The target is a bacterial DUF6883 domain-containing protein.

Target sequence: MKLPAAERAVIESAKIRDYLLSTSHPVGRFKAPFFASLGYTSANWHRLEADLRDLAISGDTEPGHDSPYGQKYEIRGTLKSPSGKLAEVVTIWIILFGGDVPQFVTAFPGETT

Starting nanobody binder, numbered sequentially along the chain: EVQLQASGGGLVQPGGSLRLSCAASGIDFRSSEMSWYRQAPGKQREVVATIFGNGFAGYQDSVEGRFTISRDMAKNTVYLQMNSLKPEDTAVYFCNAKLYRLYRDNYWGQGTQVTVSS

Predicted starting complex, target first:
Amino acid sequence: MKLPAAERAVIESAKIRDYLLSTSHPVGRFKAPFFASLGYTSANWHRLEADLRDLAISGDTEPGHDSPYGQKYEIRGTLKSPSGKLAEVVTIWIILFGGDVPQFVTAFPGETT
Amino acid sequence: EVQLQASGGGLVQPGGSLRLSCAASGIDFRSSEMSWYRQAPGKQREVVATIFGNGFAGYQDSVEGRFTISRDMAKNTVYLQMNSLKPEDTAVYFCNAKLYRLYRDNYWGQGTQVTVSS
């Protein structure tokens, strides 16, 4: 199935710049070397945002479990990175209770298929 | 039901080695983010190392090159090999799982004490 309202998905720039690509974020810094190895940098952070949006629109989601705060969705897919490398990622999205669009939660390295 | 049980702590001299084990049940490592955290007396709990579903691993700067996180898929166990231990590594170590498919995102095991003392 497709992520509901995926073309209206919200990705906060801070999630990209200050979490996934940050070498100083308490949790995200363990993910940053992965994205850096693909050619994503603070200078081209908008490329990662755009690639994640494309994945949200084009990818298939697994049936999500709800959480205390909303309905979660997992999308697995391949990033065609700035370095030319292909990488498998898992992305997590949530539609908050009372909301109508998905919000980006996180992304991390995943297994093929 | 998710359960995490950490073991392998103990008392060791500076420069020594320990291997921590985290036996897990109810977890698919391929879709999880597994971490070791530590908490020294009077300090906040901090992440030490993380291993992702594809085997990619990340480390806190202070332990990189000395600690190695790994996993055994058949035993459903995550390890932390700690070499060249220093007194500042003294802490309670905790196993953590982030499981975004489940109702809660975070699951914690009981801690295991590591003491590095001359």
């Amino acid at each position: 199935m497709k992520l509901p309202a995926a073309e209206r998905a919200v990705i906060e720039s801070a999630k990209i710049r200050d979490y996934l690509l940050s070498t100083s974020h308490p949790v995200g810094r363990f993910k940053a070397p992965f994205f850096a190895s693909l050619g994503y940098t603070s200078a081209n952070w908008h490329r990662l945002e755009a690639d994640l949006r494309d994945l949200a629109i084009s990818g298939d989601t697994e049936p999500g479990h709800d959480s205390p705060y909303g309905q979660k969705y997992e999308i697995r897919g391949t990033l065609k990175s700035p370095s030319g490398k292909l990488a498998e990622v898992v992305t997590i999205w949530i539609i908050l209770f009372g909301g109508d669009v998905p919000q980006f939660v996180t992304a991390f390295p995943g297994e093929t298929t | 039901e998710v359960q995490l049980q950490a073991s392998g702590g103990g008392l060791v001299q500076p420069g020594g080695s320990l291997r921590l084990s985290c036996a897990a049940s109810g977890i698919d490592f391929r879709s999880s983010e597994m971490s070791w955290y530590r908490q020294a007396p009077g300090k906040q709990r901090e992440v030490v190392a993380t291993i992702f579903g594809n085997g990619f691993a990340g480390y806190q700067d202070s332990v990189e090159g000395r600690f190695t996180i790994s996993r055994d898929m058949a035993k459903n166990t995550v390890y932390l090999q700690m070499n060249s231990l220093k007194p500042e590594d003294t802490a309670v170590y905790f196993c953590n799982a982030k499981l975004y498919r489940l109702y809660r995102d975070n699951y914690w095991g009981q801690g295991t004490q590591v003491t590095v003392s001359s």

All structures and binding outcomes here are computed predictions, not measurements.

## Round 1

We begin with Tyr100→Trp + Leu102→Tyr in the binder's CDR3. Both original residues hydrogen-bond through their backbones to target Lys72, and Tyr100 lies against target Ile92, Thr106 and Phe108. Think of this pair as a predicted upgrade to binding; it becomes the running best.

Trp100 keeps that packing and adds target Val105, while Tyr102 only brushes target His65 and Lys72. Neither backbone bond persists in this model. The larger indole may cover the mostly nonpolar patch better, though credit cannot be divided between the substitutions.

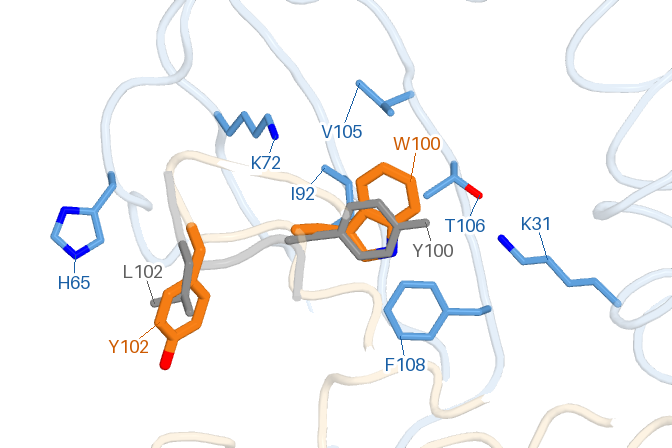
Tyr100→Trp + Leu102→Tyr near target His65, Lys72, Ile92, Val105 and Phe108, with old side chains gray, new ones orange and target residues blue. Throughout, dashed lines are the polar contacts of just the one model drawn; the text goes by what most predictions agree on, which may be fewer bonds.

## Round 2

Thr50→Leu + Asp105→Glu alters a CDR2 contact with target Phe30 and a CDR3 salt bridge to target Lys72. Modeling suggests that the binder retains about the same affinity, so the running best stands.

Both interactions survive, and binder Tyr102 settles against target His65. Each position seems to tolerate a longer side chain that does the same job.

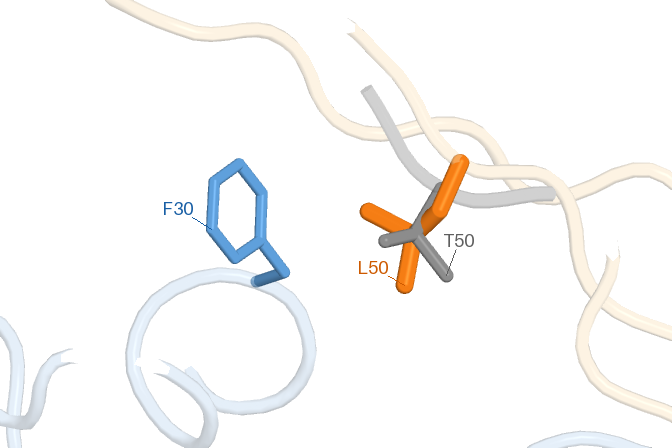
Thr50→Leu beside target Phe30.

## Round 3

Next comes Leu99→Asp + Tyr102→Ser. Leu99 has no stable target contact, and Tyr102 grazes target His65 and Lys72. Benchmarked against the running best, this variant ranks higher for predicted binding and replaces it.

Ser102 makes a backbone hydrogen bond to target Lys72, which Asp99 just reaches. The backbone of binder Arg30 gains a bond to target Arg76, while binder Arg101 loses its backbone bond to target His65 and its packing against Glu74. A negative charge near the lysine may help, as may a resettled loop.

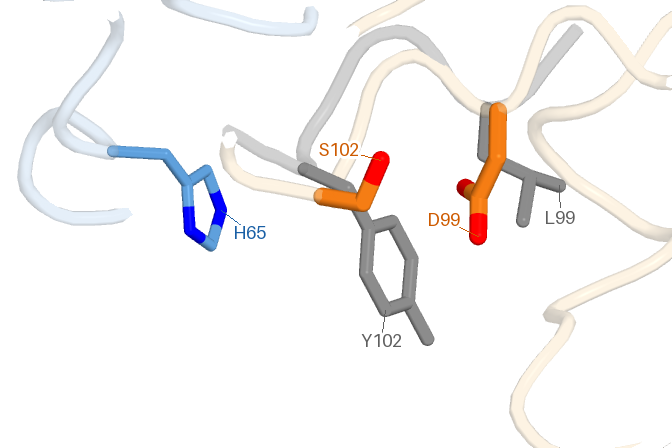
Leu99→Asp + Tyr102→Ser, shown with target His65.

## Round 4

In Phe52→Tyr + Tyr103→Pro, the original phenylalanine sits among target Phe30, Lys31, Phe108 and Pro109, and the original tyrosine lies along target Asp66, Ser67 and Pro68. If you make both substitutions, predicted binding stays roughly put, and the running best is unchanged.

Tyr52 keeps the same neighbors, while Pro103 touches target His65 instead. A neutral pair can mean either harmless changes or opposing effects.

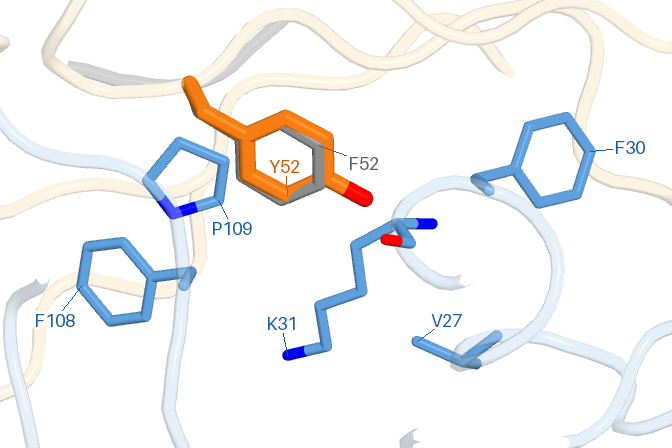
Phe52→Tyr among target Phe30, Lys31, Phe108 and Pro109.

## Round 5

Phe52→Tyr now comes alone, again changing the ring that meets target Phe30, Lys31, Phe108 and Pro109. Think of it as an upgrade to modeled binding, and carry it forward.

Tyrosine preserves the packing and adds a hydrogen bond to the backbone of target Lys31, a plausible source of the gain here. By inference, Tyr103→Pro offsets this benefit in the previous round.

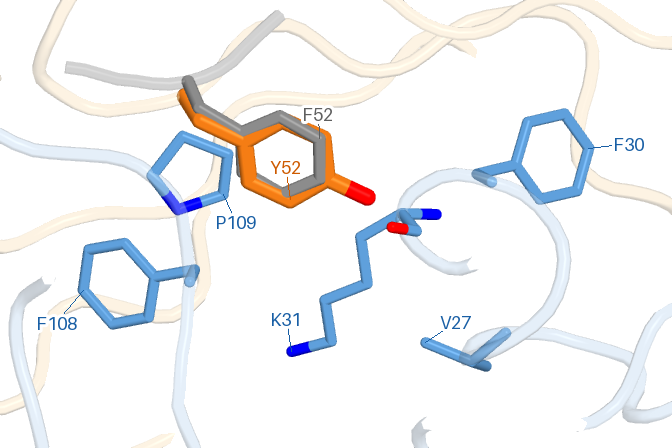
Phe52→Tyr with target Val27, Phe30, Lys31, Phe108 and Pro109.

## Round 6

Ser102→Trp + Tyr103→Leu replaces the serine whose backbone bonds to target Lys72 and the ring along target Asp66, Ser67 and Pro68. Modeling suggests a large loss of affinity, and the pair is dropped.

Trp102 rests on target His65, to which binder Arg101 regains a backbone bond, and Leu103 still meets target Ser67 and Pro68. However, position 102 loses its bond, as does binder Tyr52. Added bulk beside a lost ring may unsettle the fit.

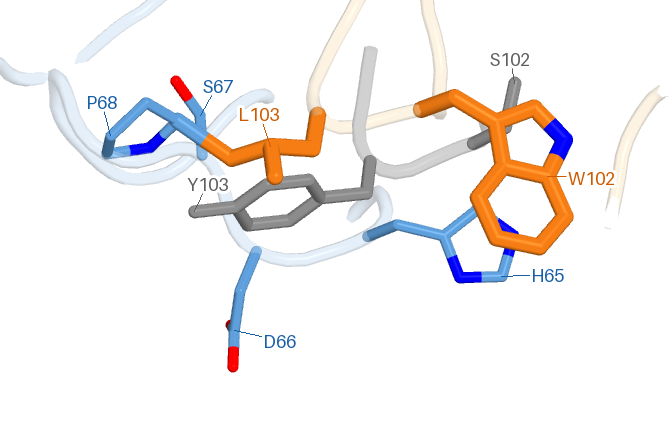
Ser102→Trp + Tyr103→Leu along target His65, Asp66, Ser67 and Pro68.

## Round 7

Consider Phe56→Tyr + Ser102→Tyr. Phe56 in CDR2 contacts target Pro33, Phe34 and Pro109, while Ser102 has its backbone bond to target Lys72. Against the running best, the variant ranks higher for computed binding, and both substitutions are kept.

Tyr56 hydrogen-bonds to the backbone of target Phe34 and packs against Phe34 and Pro109. Tyr102 keeps the backbone bond and leans on target His65. Elsewhere, binder Arg30 and Arg101 bond to the backbones of target Thr113 and His65, respectively. Target Phe30 trades binder Tyr52 and Gln60 for Thr50, and Tyr52 loses its hydrogen bond. The gain may therefore reflect adjustments across the interface.

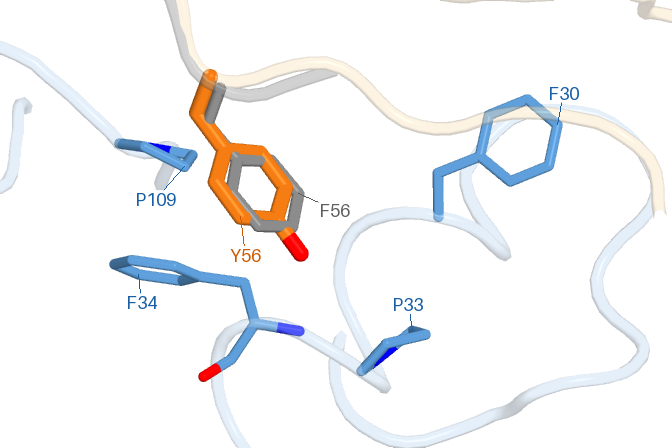
Phe56→Tyr near target Phe30, Pro33, Phe34 and Pro109.

## Round 8

Trp100→Tyr + Tyr103→Gly changes two CDR3 rings. Trp100 covers target Ile92, Val105, Thr106 and Phe108, with a backbone bond to Lys72; Tyr103 now meets target Ser67, Tyr69 and Ile94. If you make this pair, expected binding falls sharply, so it is discarded.

The variant cannot be placed reliably on the target. Reduced aromatic surface and glycine's flexibility are possible causes.

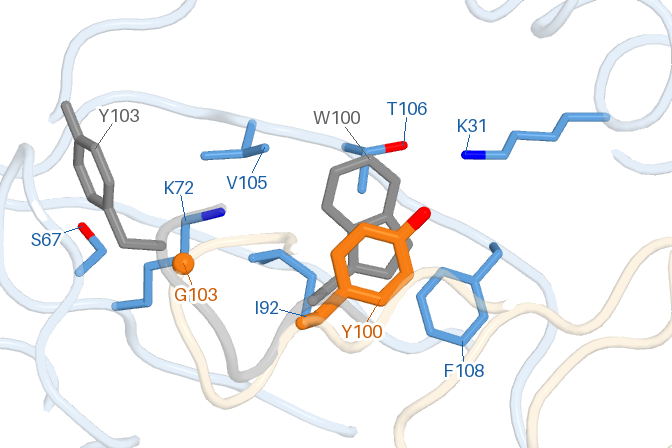
Trp100→Tyr + Tyr103→Gly with target Ser67, Lys72, Ile92, Val105 and Phe108.

## Round 9

Glu33→Ile + Thr50→Ile replaces a CDR1 glutamate that salt-bridges target Lys31 and touches Phe108, plus the threonine against target Phe30. Think of this as a major predicted downgrade, which is not kept.

Both isoleucines maintain the packing, but the salt bridge disappears, along with hydrogen bonds from binder Ser31, Gly53 and Arg101. Nonpolar contact probably cannot compensate for leaving the lysine without its partner.

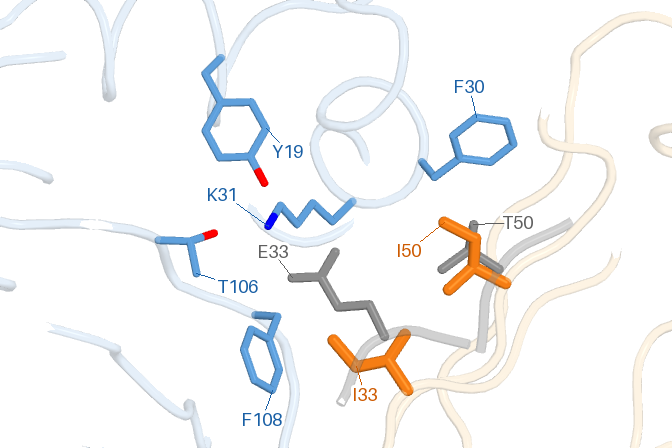
Glu33→Ile + Thr50→Ile near target Phe30, Lys31 and Phe108.

## Round 10

In Asn54→Gln + Tyr102→Thr, the asparagine starts against target Pro109 and Gly110, and the tyrosine against target His65, its backbone bonded to Lys72. Modeling suggests that the binder loses much of its affinity, and the running best stays.

No dependable structure emerges, so contacts cannot tell us whether the longer amide or the missing ring matters more.

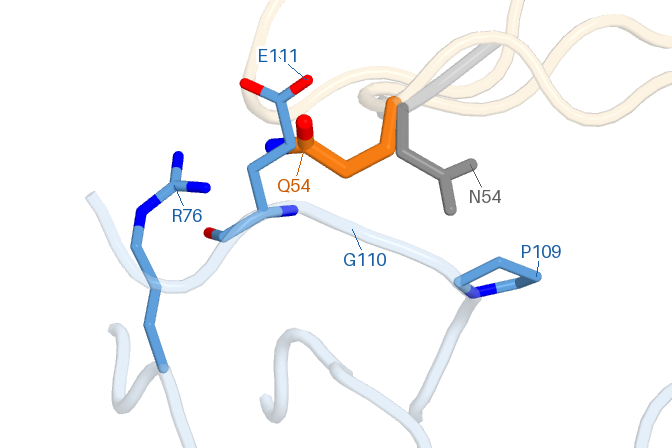
Asn54→Gln laid onto the earlier design's pose, near target Pro109, Gly110 and Glu111.

## Round 11

Ser31→Tyr + Tyr59→Gln changes a serine hydrogen-bonded to target Glu74 and Arg76 and a tyrosine that skims target Phe30. Benchmarked against the running best, the variant ranks far lower for predicted binding and is set aside.

Tyr31 engages target Arg76 but not Glu74, and neighboring binder Arg30 loses its bonds to target Arg76 and Thr113. Gln59 remains peripheral. A bulky ring may disrupt a polar network that serine fits neatly.

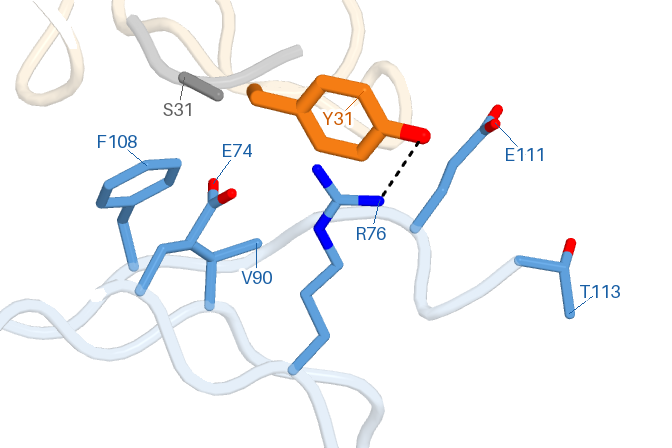
Ser31→Tyr near target Glu74, Arg76 and Thr113.

## Round 12

Ser32→Gly + Gly53→Thr involves two small residues: Ser32 lightly touches target Phe108, and Gly53 bonds backbone to backbone with target Pro109. If you make these substitutions, computed binding goes down steeply, and neither is retained.

Gly32 keeps the light touch and Thr53 still bonds to the proline's backbone, but binder Arg30 lets go of target Thr113. These modest changes explain little; moving a glycine may alter which loop shapes are comfortable.

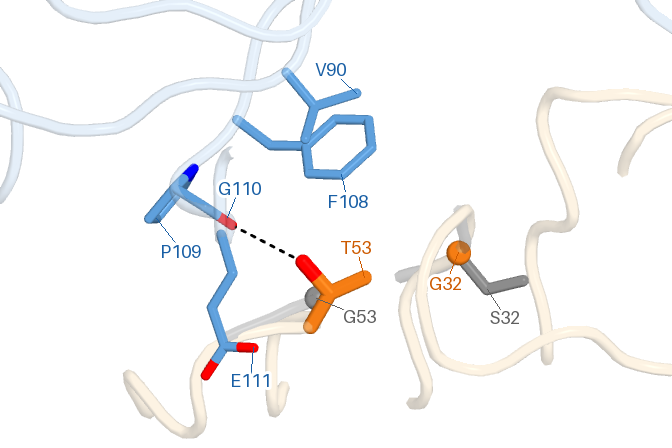
Ser32→Gly + Gly53→Thr beside target Phe108, Pro109 and Gly110.

## Round 13

Tyr59→Ala + Arg101→Ser shortens a residue at the edge of target Phe30 and another that holds target His65 through packing and hydrogen bonds. Think of the pair as a severe downgrade to modeled binding, and leave it behind.

Ala59 stays marginal, while Ser101 shifts to target Val105. Binder Tyr102 and Tyr103 lose target His65 and Ser67, respectively, suggesting that the arginine helps position CDR3.

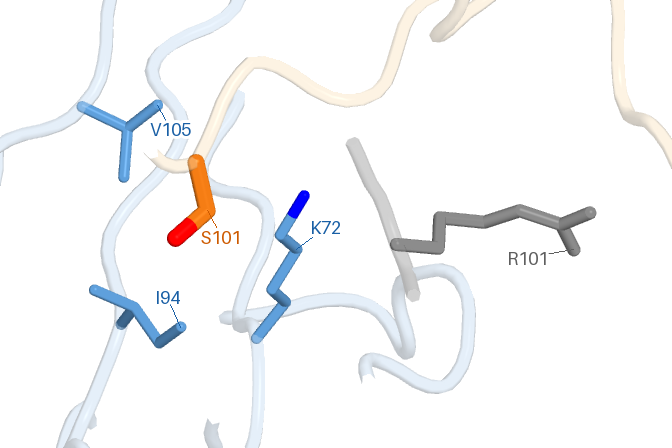
Arg101→Ser near target Lys72, Ile94 and Val105, with the old binder laid onto the new pose.

## Round 14

Gly58→His + Tyr59→Arg changes two residues in only glancing contact with target Phe30. Modeling suggests a steep drop in affinity, so the running best remains.

There is no trustworthy bound arrangement to explain this. Crowding or backbone strain from replacing glycine is one possibility.

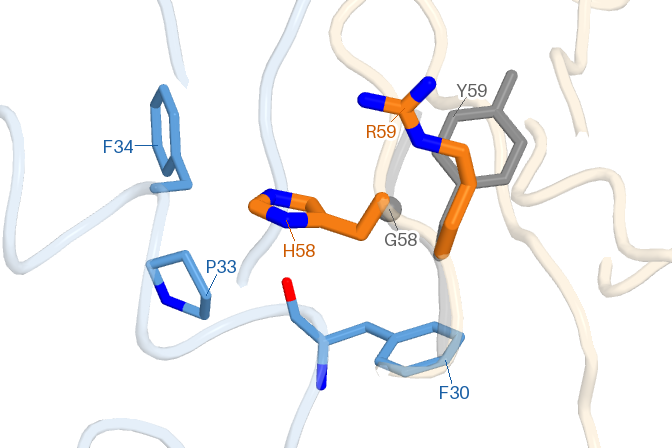
Gly58→His + Tyr59→Arg with target Phe30, Pro33 and Phe34.

## Round 15

Tyr52→Met alone replaces the ring lying against target Lys31, Phe108 and Pro109. Compared with the running best, it ranks far lower for predicted binding and is dropped.

Its placement on the target is uncertain. Since phenylalanine and tyrosine both pack here, the site likely prefers a flat, rigid ring to a flexible chain.

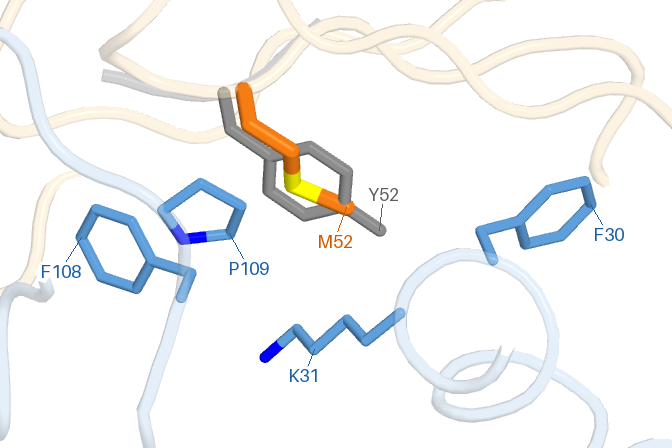
Tyr52→Met among target Phe30, Lys31, Phe108 and Pro109.

## Round 16

Lys98→Tyr + Tyr103→Trp changes a lysine that just reaches target Val27 and the ring against target Ser67, Tyr69 and Ile94. If you make both, expected binding plunges, and the pair goes no further.

The modeled complex is too uncertain to interpret. Either bulky replacement could distort CDR3.

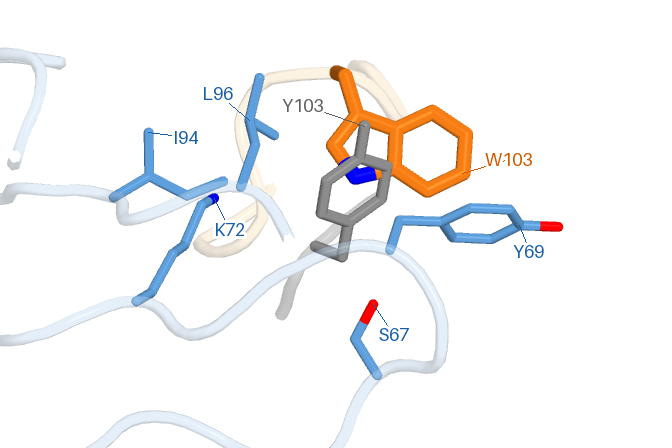
Tyr103→Trp laid onto the earlier design's pose, near target Ser67, Tyr69 and Ile94.

## Round 17

Tyr52→Phe + Tyr103→His alters the rings facing target Lys31, Phe108 and Pro109 and target Ser67, Tyr69 and Ile94, respectively. Think of this as a large predicted downgrade; the running best holds.

Phe52 keeps its neighbors, but His103 exchanges target Tyr69 and Ile94 for Pro68, and binder Arg101 loses some contact with target His65. Histidine may be too small and polar here, although undoing the earlier gain at position 52 could also contribute.

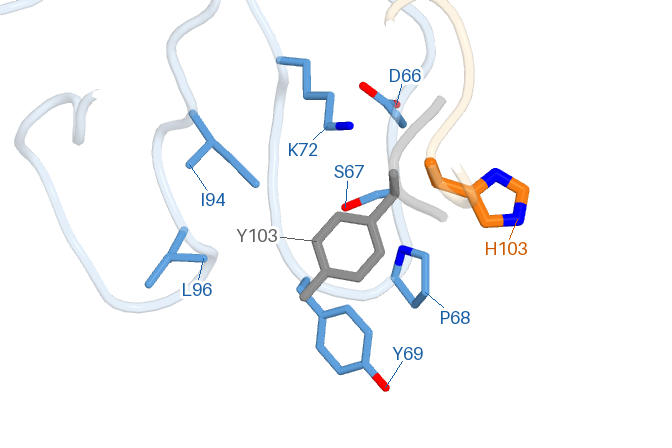
Tyr103→His near target Ser67, Pro68, Tyr69 and Ile94.

## Round 18

Arg30→Asn + Arg101→His removes two arginines. Arg30 bonds to target Thr113 and Arg76, packing against the latter despite their like charges, and Arg101 holds target His65. Modeling suggests that affinity falls greatly, and neither substitution is adopted.

With no credible bound structure, we can only suppose that the shorter side chains miss partners arginine reaches.

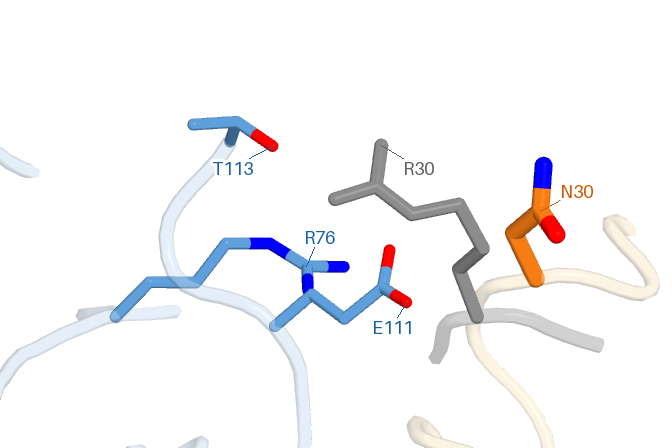
Arg30→Asn laid onto the earlier design's pose, near target Arg76, Glu111 and Thr113.

## Round 19

In Lys98→Thr + Tyr103→Phe, the lysine starts in slight contact with target Val27, and the tyrosine against target Ser67, Tyr69 and Ile94. Benchmarked against the running best, the variant ranks far lower for computed binding and is discarded.

Thr98 finds no lasting contact. Phe103 keeps target Ile94 but leaves Ser67 and Tyr69 for Val105, and binder Arg30 loses target Thr113. The tyrosine hydroxyl may help orient the ring, or the lysine may support the loop.

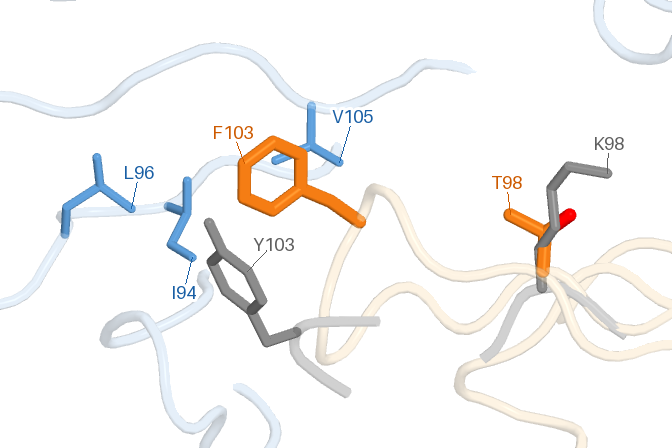
Lys98→Thr + Tyr103→Phe near target Ile94, Leu96 and Val105, with the old binder laid onto the new pose.

## What the predictions favor

The overall best design comes from round 7 and ranks far above the start for predicted binding. It carries Phe52→Tyr + Phe56→Tyr + Leu99→Asp + Tyr100→Trp + Leu102→Tyr.

Final sequence: EVQLQASGGGLVQPGGSLRLSCAASGIDFRSSEMSWYRQAPGKQREVVATIYGNGYAGYQDSVEGRFTISRDMAKNTVYLQMNSLKPEDTAVYFCNAKDWRYYRDNYWGQGTQVTVSS

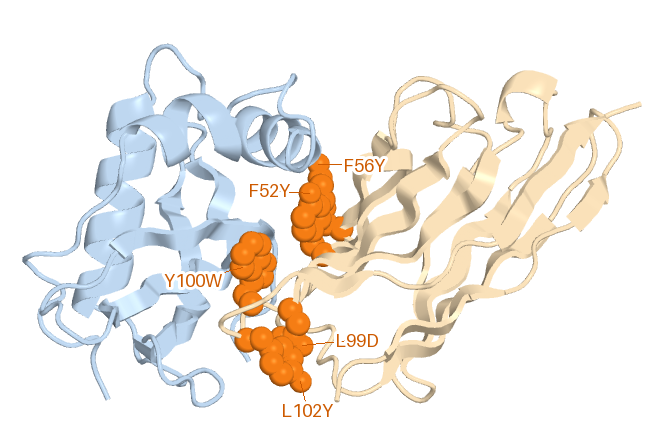
The final complex, with the target pale blue, the binder pale orange and side chains that differ from the start as orange spheres.

The predictions favor an aromatic core. Binder position 100 suits tryptophan over target Ile92, Val105 and Phe108. Tyrosines at binder 52 and 56 meet target Pro109, and those at 102 and 103 line the target loop from His65 to Tyr69. Only position 52 is tested alone, with tyrosine ahead of phenylalanine and far ahead of methionine; the other preferences are inferred from pairs.

Around this core, the models favor acidic residues at binder 33, facing target Lys31, and at 99 and 105, near target Lys72. They also favor keeping binder Arg30 and Ser31 by target Arg76, binder Gly53 and Asn54 by target Pro109, and binder Arg101 on target His65.

They argue against removing the Glu33 salt bridge, enlarging the binder's small residues at 31, 53 or 58, and replacing its Tyr103. Nor is slight contact a sign that a position is free to change: every pair involving binder 32, 58, 59 or 98 is predicted to bind far worse.